Reading the interface between an antibody Fv and engulfment and cell motility protein 2-like

The site on engulfment and cell motility protein 2-like, from Euteleostomi, poses a problem of mixed chemistry. Its strands, helix and loops place nonpolar groups close to acidic and basic side chains. A binder has to fit this surface while compensating the polar groups that it takes away from water.

The target sequence, which may be one domain of the protein: MPPPPPPPDIVKVAVEWPGANAQLLEFDQKRPLVSIIKEVCDGWSLPNPEYYTLRYADGAQLYITEQTRGDIKNGTILQLAVSPVGLG

The starting antibody Fv: VH: QVQLQETGGGLVQPGGSMKISCVTSGFTFSKYKMSWVRQSPGKGLEWVAEIMNKDFSYYTYYAPSVKGRFTVSRDDSQNMVYLQMNNLRAEDTGIYYCAQQRIWSVALEYWGQGTTVTVSS VL: DIVLTQTPLTLPVSPGQRATISCRASQSLVEIGINLLNWYQQKPGQPPKLLVHAASNLASGVPARFSGSGSGTDFTLTIHPVEPEDFATYYCQQNLEYPWTFGGGTKLEIK

Backbone model:
């Protein structure tokens, strides 16, 4: 019988979007940070997750690529923002 | 249309075992964590178990009243969630609902119609 | 375990009036500035239906006459004006920590 998978490294963050109430998101820190953007967009029914990025509540930029993994502390407040790179 | 339907309930003796199932449709099942919640006249609504989706390695959580006796599982290829109930007790009697958890705030957004489990001699 | 105490147990109201249902938690339900308290409606023979999540967010399709408020340990569900289809049992539920727990319910009855 194979061993059980290791427990996920789950953290909780609050995500803000202008004009909406902040929402709580759980995610596994072992997954790519880009996956958080997809989950956030699903939660707010926003199509085209490629148009968005996340930043810290103080405005500091998160560096998000396919290789970037979570180094976000539990309890962090993030903001969904329109990506400067995704704007035409 | 989101749909959840529980099956497999019935009468069982104390100490017995039963497996109930929930078939789902109308949403991308693999994206969502799922819970079992039961309801009885004596205890009202009681959360029983949760199974996380693939993104969380299918990790499971249990209410203390059922931990060690119940096992929740899922089959993403069939859009099914299961609850194996062992060493059943009279206090396990109730209507068992499966429910889809919201991505936000972990609320239980869609619920099945329930299946009745009766533990009686 | 977090205990949720609902008052009143039974609330008689007439259609058109305001109904106010209270839920009190045995500890604060705030995490990262978000109140992890949900409200459900249940009619006989039916499963619960989500009305409010995170204390004040209406679920999709829920009429604006429903509102949730409160913070920390004290929460309120308000129905104004009460419509005939609103006579049901209402439950609060917390998602701060396992095990998730529900309140005992408040039955809204026609006066």
């Amino acid at each position: 019988m194979p061993p059980p998978p290791p427990p996920p490294d789950i953290v909780k963050v609050a995500v803000e979007w202008p004009g909406a109430n902040a929402q709580l998101l759980e995610f596994d820190q072992k997954r790519p940070l880009v996956s958080i953007i997809k989950e956030v967009c699903d939660g707010w029914s926003l199509p085209n997750p490629e148009y968005y990025t996340l930043r810290y509540a103080d405005g500091a930029q998160l560096y998000i690529t396919e290789q970037t993994r979570g180094d976000i502390k539990n309890g962090t407040i993030l903001q969904l923002a329109v990506s400067p790179v995704g704007l035409g | 249309q989101v749909q959840l339907q529980e099956t497999g309930g019935g009468l069982v003796q104390p100490g017995g075992s039963m497996k109930i199932s929930c078939v789902t449709s109308g949403f991308t099942f693999s994206k969502y964590k799922m819970s079992w919640v039961r309801q009885s006249p004596g205890k009202g609504l009681e959360w029983v178990a949760e199974i996380m989706n693939k993104d969380f390695s299918y990790y499971t959580y249990y209410a203390p009243s059922v931990k060690g006796r119940f096992t929740v599982s899922r089959d993403d290829s069939q859009n099914m969630v299961y609850l194996q109930m062992n060493n059943l007790r009279a206090e396990d009697t109730g209507i068992y609902y499966c429910a889809q958890q919201r991505i936000w705030s972990v609320a239980l957004e869609y619920w099945g119609q329930g299946t009745t489990v009766t533990v009686s001699s | 375990d977090i205990v949720l105490t609902q008052t009143p147990l039974t609330l008689p109201v007439s259609p058109g009036q305001r109904a106010t249902i209270s839920c009190r938690a045995s500890q604060s339900l705030v995490e990262i500035g978000i109140n992890l308290l949900n409200w459900y409606q249940q009619k006989p023979g039916q499963p619960p239906k989500l009305l409010v999540h995170a204390a004040s967010n209406l679920a999709s399709g829920v009429p604006a006459r429903f509102s949730g408020s409160g913070s920390g340990t004290d929460f309120t569900l308000t129905i104004h004006p009460v419509e005939p289809e609103d006579f049901a049992t209402y439950y609060c539920q917390q998602n701060l920590e396992y095990p998730w727990t529900f309140g005992g319910g408040t039955k809204l009855e026609i006066k």

Binder residues carry the prefix H: for the heavy chain or L: for the light chain, and residues without a prefix belong to the target. Numbering runs sequentially along each chain, not by an antibody scheme. All structures and binding effects here come from evaluating computed models, not from measurement. Each mutant is built on and compared with the current lead, which at first is the starting Fv.

Q: Imagine a mutant that differs from the current lead only by H:p.Lys33Trp and H:p.Trp104Leu. H:Lys33 in CDR-H1 forms a salt bridge with Glu26. H:Trp104 in CDR-H3 lies against Val15, Gln23, Leu24, Leu25, Val40, Gly43 and Trp44, and hydrogen-bonds to the Gly43 backbone. How does predicted affinity compare?

A: It is far lower, and the mutant has no reliable modelled placement. One swap replaces a charge with bulk and the other shrinks a broad contact, but this pair alone cannot show which matters.

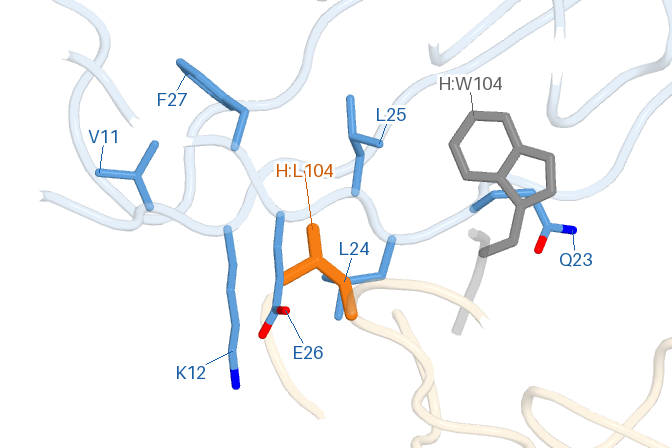
H:p.Trp104Leu is overlaid on the starting pose near Gln23, Leu24 and Leu25, with the old side chain gray, the new one orange and target residues blue. Dashes in these pictures mark polar contacts in a single prediction; the description keeps to bonds found in a majority of the models.

Q: H:Asp55 in CDR-H2 forms a salt bridge with Arg31 but sits near the like charge of Glu39. Could H:p.Asp55Arg boost predicted affinity?

A: No, binding is predicted to stay level, and the swap is not kept. H:Arg55 forms salt bridges with Glu39 and Asp42 on the helix and gives up Arg31. Trading one favorable charge pairing for another probably brings little net gain.

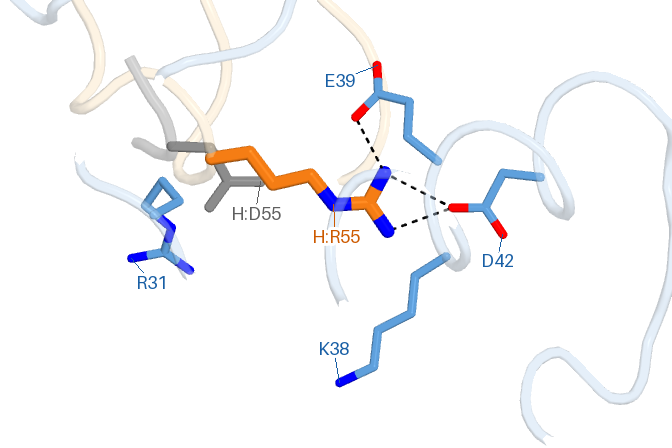
H:p.Asp55Arg is shown with Arg31, Lys38, Glu39 and Asp42.

Q: H:Ser105 in CDR-H3 makes a backbone-to-backbone hydrogen bond with Leu24. L:Ile32 in CDR-L1 touches Lys12, Val13, Ala14, Leu24, Gly75 and Ile77. Do H:p.Ser105Pro and L:p.Ile32Arg together strengthen the modelled hold on the target?

A: No, predicted binding gets much weaker, and no dependable complex emerges. Proline may disturb the backbone pairing, and arginine may push a charge into a largely nonpolar patch. Either could be responsible.

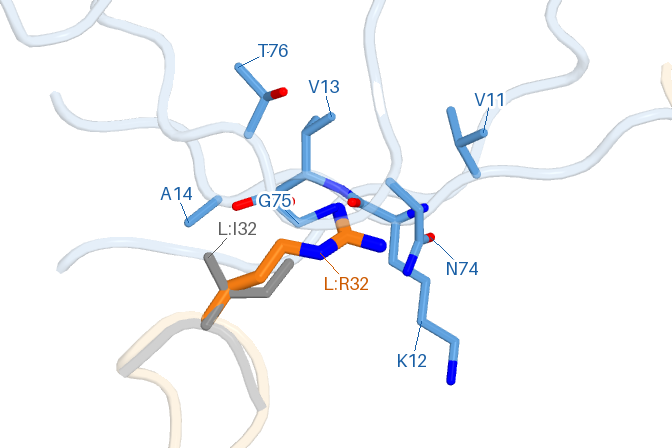
L:p.Ile32Arg is overlaid on the starting pose near Lys12, Val13, Ala14 and Gly75.

Q: H:p.Lys33Trp alone replaces the lysine that pairs with Glu26. Claim: this mutant and the current lead are predicted to bind about equally. True or false?

A: False; the mutant is predicted to bind far worse, and its position on the target is uncertain. A bulky, neutral ring probably suits the space beside Glu26 less well than a flexible, charged chain. This swap could explain the earlier loss with H:p.Trp104Leu, leaving the leucine's own effect open.

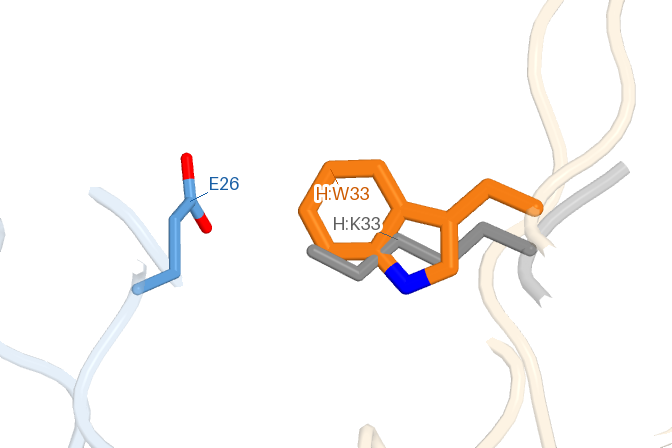
H:p.Lys33Trp is shown beside Glu26.

Q: Imagine a mutant with H:p.Tyr59Asp and H:p.Ser105Phe. H:Tyr59 in CDR-H2 rests on Pro7 and Pro8, while H:Ser105 pairs with the Leu24 backbone. How does its expected affinity compare?

A: Expected affinity is much lower, with no trustworthy structure to inspect. Aspartate may be a poor partner for the proline rings, or phenylalanine may crowd the strand. The starting Fv remains the current lead.

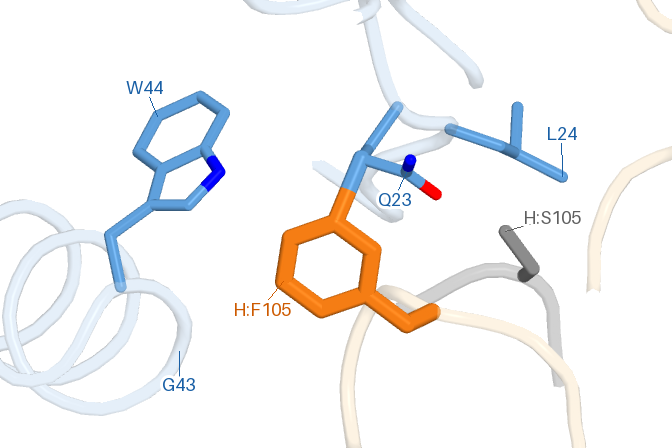
H:p.Ser105Phe is shown with Gln23, Leu24, Gly43 and Trp44.

Q: H:Phe56 in CDR-H2 lies against Ile10, Glu26 and Asp28. Could H:p.Phe56Asn raise predicted affinity?

A: Yes, it is predicted to boost binding, and this mutant becomes the current lead. H:Asn56 touches Phe27 and Asp28 and hydrogen-bonds to Arg31 and the Asp28 backbone. Nearby, H:Ser57 gains a hydrogen bond to Asp28, H:Met52 reaches Glu26, and H:Lys33 exchanges its salt bridge for a hydrogen bond to the Glu26 backbone. A small amide seems to satisfy polar groups that a phenyl ring can only cover.

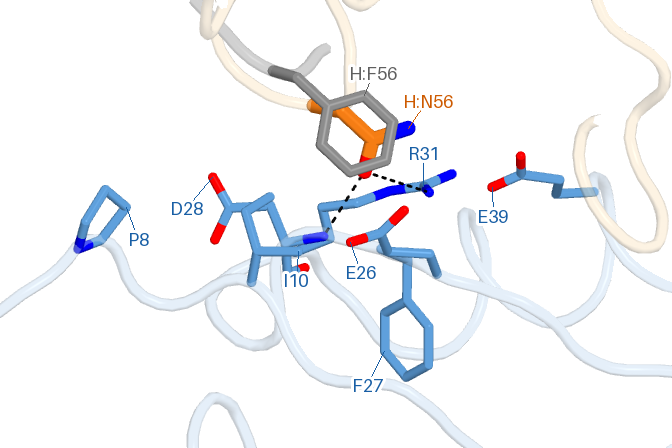
H:p.Phe56Asn is shown with Ile10, Glu26, Phe27, Asp28 and Arg31.

Q: H:Asn56 now bonds to Asp28 and Arg31, and L:Ile34 in CDR-L1 touches Ala22, Gln23 and Leu24. Do H:p.Asn56Lys and L:p.Ile34Val tighten the modelled grip?

A: No, computed binding gets far weaker, and the model settles on no clear arrangement. Lysine may disrupt the amide's bonds and repel Arg31, while valine offers the strand less surface. Their effects cannot be separated here.

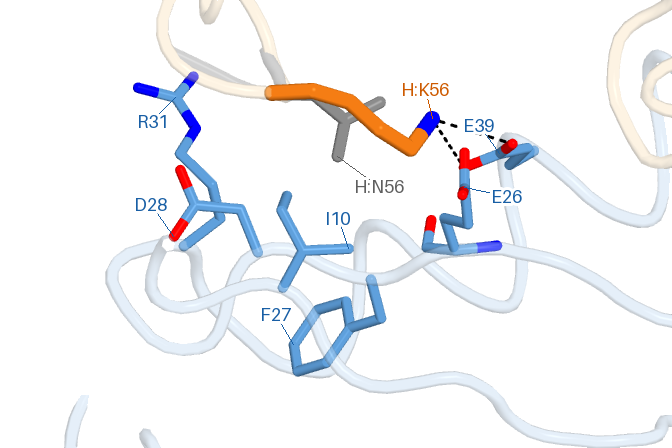
H:p.Asn56Lys is shown with Phe27, Asp28, Arg31 and Glu39.

Q: H:Asp55 pairs with Arg31, and L:Leu36 in CDR-L1 touches Leu24. Claim: H:p.Asp55Glu with L:p.Leu36Phe leaves predicted binding about equal. True or false?

A: False; the mutant is predicted to bind much worse and cannot be placed with confidence. Both swaps keep the general chemistry but add size, so a tight fit at either position is a possible cause.

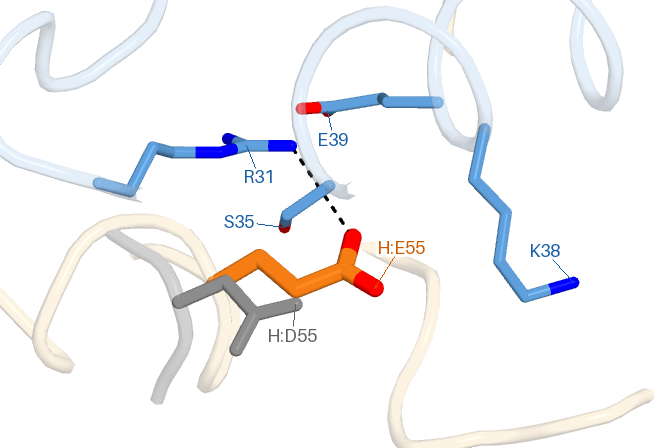
H:p.Asp55Glu is shown with Arg31, Ser35, Lys38 and Glu39.

Q: Imagine the current lead with H:p.Trp104Leu and H:p.Ser105Asn. H:Trp104 touches Val15, Gln23, Leu25, Val40, Gly43 and Trp44 and bonds to the Gly43 backbone, while H:Ser105 pairs with the Leu24 backbone. How does predicted affinity compare?

A: Predicted affinity is higher, and both swaps are carried forward. H:Leu104 keeps contact with Gln23, Leu25, Gly43 and Trp44 but loses the hydrogen bond. H:Asn105 preserves the backbone pairing, bonds additionally to the Leu24 backbone and touches Gln23. Hydrogen bonds also appear from H:Asn56 to Glu39 and from H:Arg102 to Gln23. The added polar contacts may outweigh the lost packing, though the credit belongs to the pair.

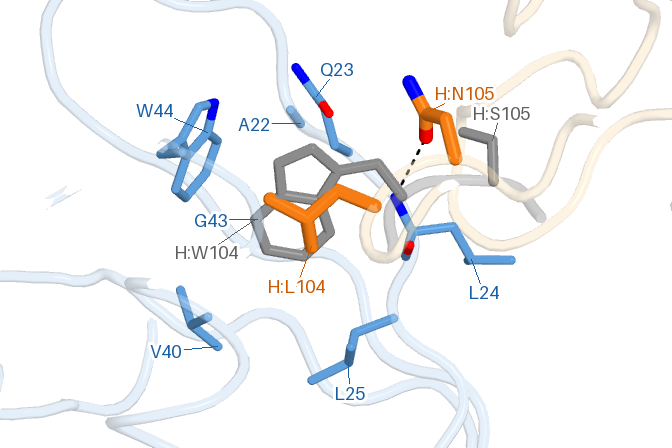
H:p.Trp104Leu and H:p.Ser105Asn are shown with Gln23, Leu24, Leu25, Gly43 and Trp44.

Q: L:Leu36 sits against Leu24 on the target strand. Could L:p.Leu36Trp boost computed affinity?

A: No, it is predicted to reduce binding greatly. L:Trp36 touches both Leu24 and Lys12, while L:Glu31 loses its packing against Lys12. The ring probably crowds this corner, a reading that also fits the earlier mutant with phenylalanine here.

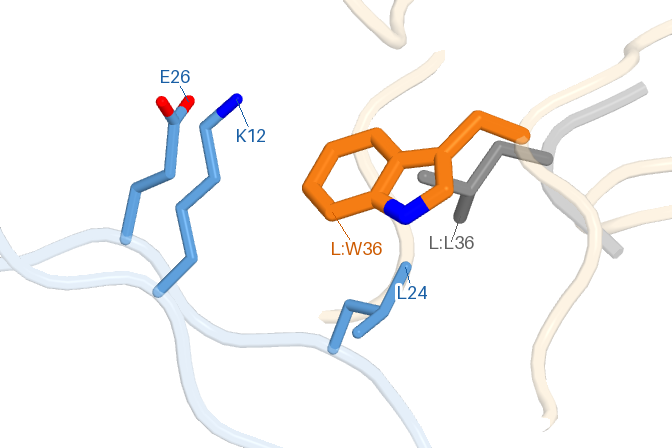
L:p.Leu36Trp is shown with Lys12, Leu24 and Glu26.

Q: H:Lys31 in CDR-H1 forms a salt bridge with Asp42 but lies near Lys38. H:Arg102 in CDR-H3 hydrogen-bonds to Gln23. Do H:p.Lys31Met and H:p.Arg102Gly strengthen predicted binding?

A: No, predicted binding gets weaker. H:Met31 touches Asp42 without a charge pairing, and H:Gly102 makes no lasting contact. H:Asn105 also loses its Gln23 contact and extra bond to Leu24, and L:Ile32 leaves Lys12. The missing salt bridge or a looser CDR-H3 could each contribute.

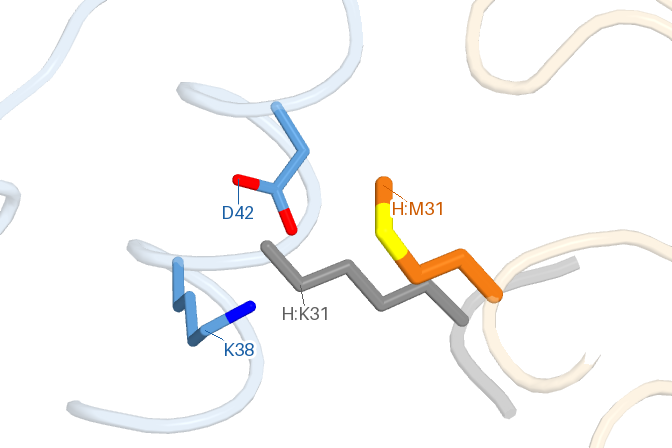
H:p.Lys31Met is shown with Lys38 and Asp42.

Q: H:Arg102 bonds to Gln23, and its neighbor H:Ile103 rests on Glu39, Asp42 and Gly43 of the helix. Claim: the mutant with H:p.Arg102Lys and H:p.Ile103Tyr matches the current lead in expected affinity. True or false?

A: False; it is expected to bind far worse. H:Lys102 has no stable partner, while H:Tyr103 touches the same residues as isoleucine. H:Lys33 regains its Glu26 salt bridge, but H:Lys31 loses packing with Asp42 and H:Asn56 its bond to Glu39. Tyrosine may displace its neighbors along the helix, although neither swap is tested alone.

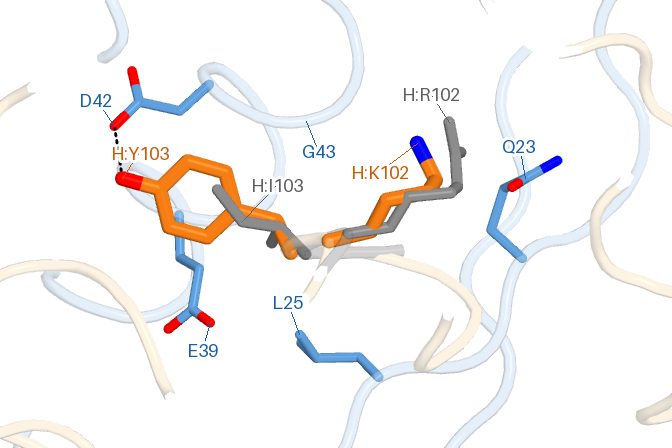
H:p.Arg102Lys and H:p.Ile103Tyr are shown with Gln23, Glu39, Asp42 and Gly43.

Q: Imagine a mutant that differs only by L:p.Tyr98Arg, in CDR-L3, where the tyrosine just grazes Glu26. How does modelled affinity compare?

A: Modelled affinity is higher, and the mutant becomes the current lead. L:Arg98 forms a salt bridge with Glu26, while H:Tyr59 loses a contact with Ile10. The long, positive side chain probably supplies the charge partner that this carboxylate lacks while H:Lys33 bonds to the backbone.

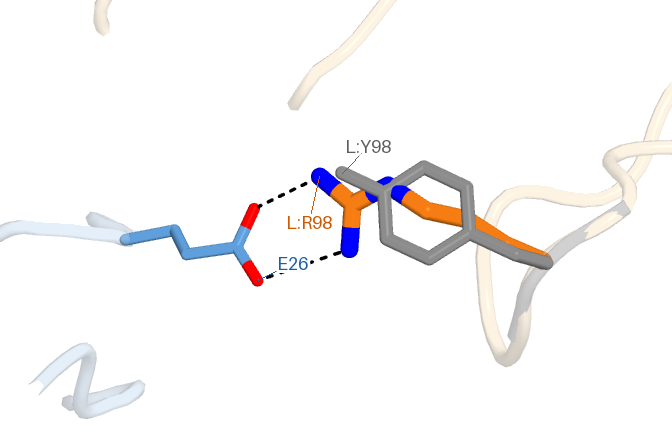
L:p.Tyr98Arg is shown beside Glu26.

Q: H:Arg102 still hydrogen-bonds to Gln23. Could H:p.Arg102Thr improve predicted affinity?

A: No, binding is predicted to stay level, and the current lead keeps arginine. H:Thr102 makes no persistent target contact, and L:Ile32 loses touch with Leu24. The Gln23 bond therefore seems to contribute little, so its loss alone is unlikely to explain the glycine and lysine mutants.

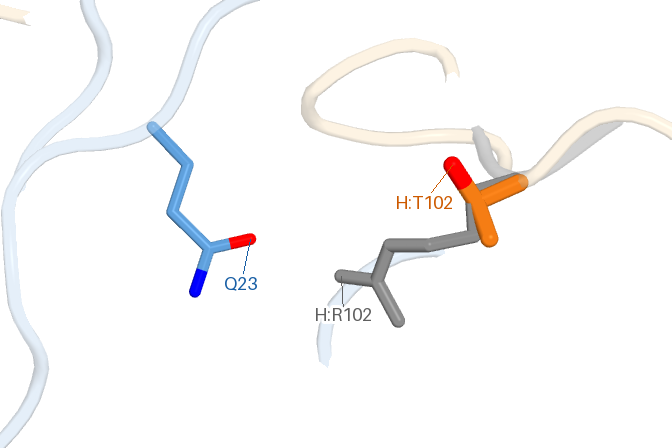
H:p.Arg102Thr is shown beside Gln23.

Q: H:Asn53 in CDR-H2 makes only faint contact with Glu39. Does H:p.Asn53Arg strengthen the computed hold on the target?

A: No, computed binding gets weaker. H:Arg53 lies on Glu39 and forms a salt bridge with Asp42, but also approaches Lys38. The bonds from H:Asn56 to Arg31 and from H:Ser57 to Asp28 disappear, as does the H:Met52 contact with Glu26. Repulsion and a disturbed loop probably cost more than the new bridge earns.

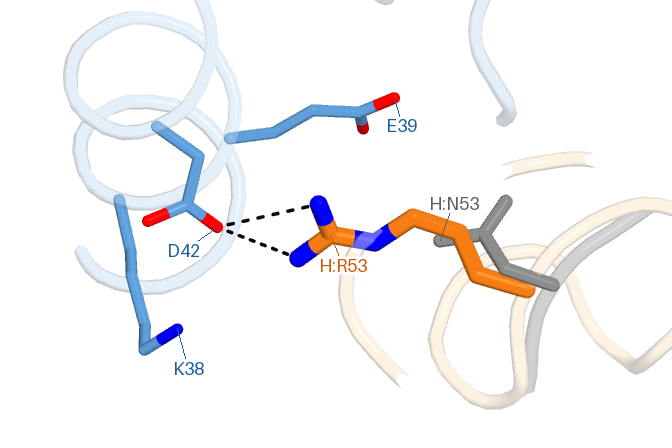
H:p.Asn53Arg is shown with Lys38, Glu39 and Asp42.

Q: H:Ile103 covers Glu39, Asp42 and Gly43. Claim: the H:p.Ile103Arg mutant and the current lead have about equal predicted affinity. True or false?

A: False; the mutant is predicted to bind worse. H:Arg103 gains a salt bridge with Asp42 but leaves Gly43. As in the tyrosine mutant, H:Lys31 loses packing with Asp42 and H:Asn56 its bond to Glu39. A compact side chain seems to fit best here, despite the nearby acids.

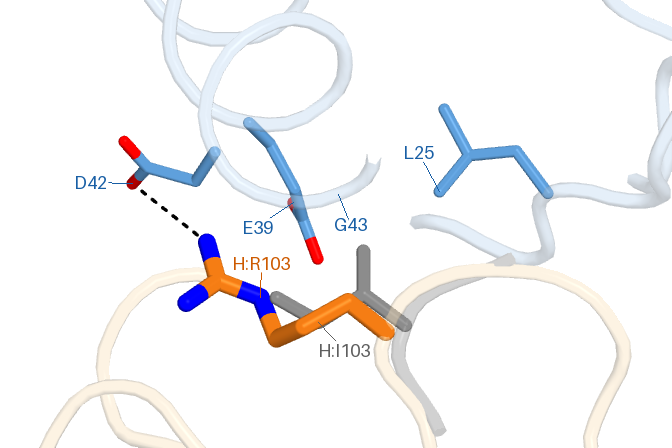
H:p.Ile103Arg is shown with Leu25, Glu39, Asp42 and Gly43.

Q: Imagine the current lead with H:p.Tyr59Thr, which replaces the ring resting on Pro7 and Pro8. How does expected affinity compare?

A: Expected affinity is roughly unchanged, and the swap is not kept. H:Thr59 only brushes Pro8 and Ile10, suggesting that packing against the prolines adds little. The earlier loss with aspartate here more likely reflects its charge or the accompanying H:p.Ser105Phe.

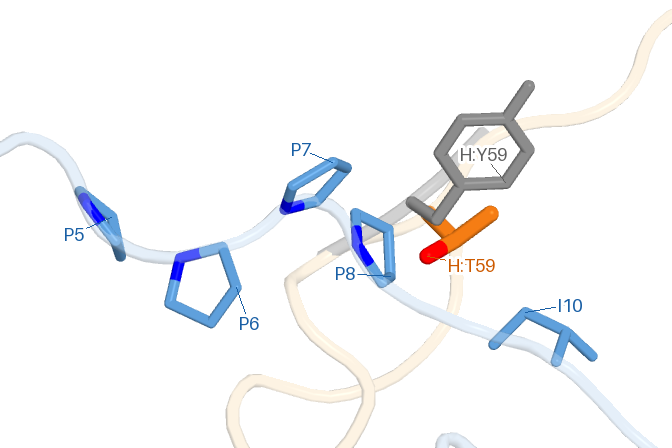
H:p.Tyr59Thr is shown with Pro7, Pro8 and Ile10.

The best design of the series carries H:p.Phe56Asn, H:p.Trp104Leu, H:p.Ser105Asn and L:p.Tyr98Arg. It is predicted to bind far better than the starting Fv, and its interface is modelled with confidence.

Its sequence: VH: QVQLQETGGGLVQPGGSMKISCVTSGFTFSKYKMSWVRQSPGKGLEWVAEIMNKDNSYYTYYAPSVKGRFTVSRDDSQNMVYLQMNNLRAEDTGIYYCAQQRILNVALEYWGQGTTVTVSS VL: DIVLTQTPLTLPVSPGQRATISCRASQSLVEIGINLLNWYQQKPGQPPKLLVHAASNLASGVPARFSGSGSGTDFTLTIHPVEPEDFATYYCQQNLERPWTFGGGTKLEIK

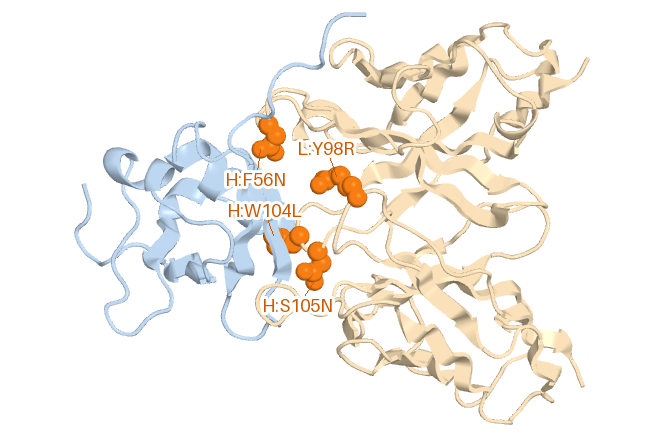
The whole final complex shows the target in pale blue and the binder in pale orange, with side chains that differ from the start as orange spheres.

For this target, the predictions favor moderately sized aliphatic side chains for packing. L:Ile32, L:Ile34 and L:Leu36 gather around Leu24, H:Ile103 lies on the helix, and H:Leu104 sits by Leu25 and Trp44. They also favor small amides that reach the target backbone: H:Asn56 at Asp28 and, in combination with H:Leu104, H:Asn105 at Leu24. Positive side chains suit the surroundings of Glu26, as H:Lys33 and L:Arg98 suggest. Salt bridges from H:Lys31 to Asp42, H:Asp55 to Arg31 and L:Glu31 to Lys12 round out the modelled interface, although H:55 tolerates arginine, just as H:59 and H:102 tolerate threonine.

The predictions disfavor tryptophan at H:33 or L:36 and arginine at H:53 or H:103. Proline or phenylalanine at H:105, lysine at H:56, tyrosine at H:103 and arginine at L:32 are also suspect, but appear only in paired swaps. In these models, a new salt bridge helps when it serves an unpaired charge and leaves the neighboring hydrogen bonds intact.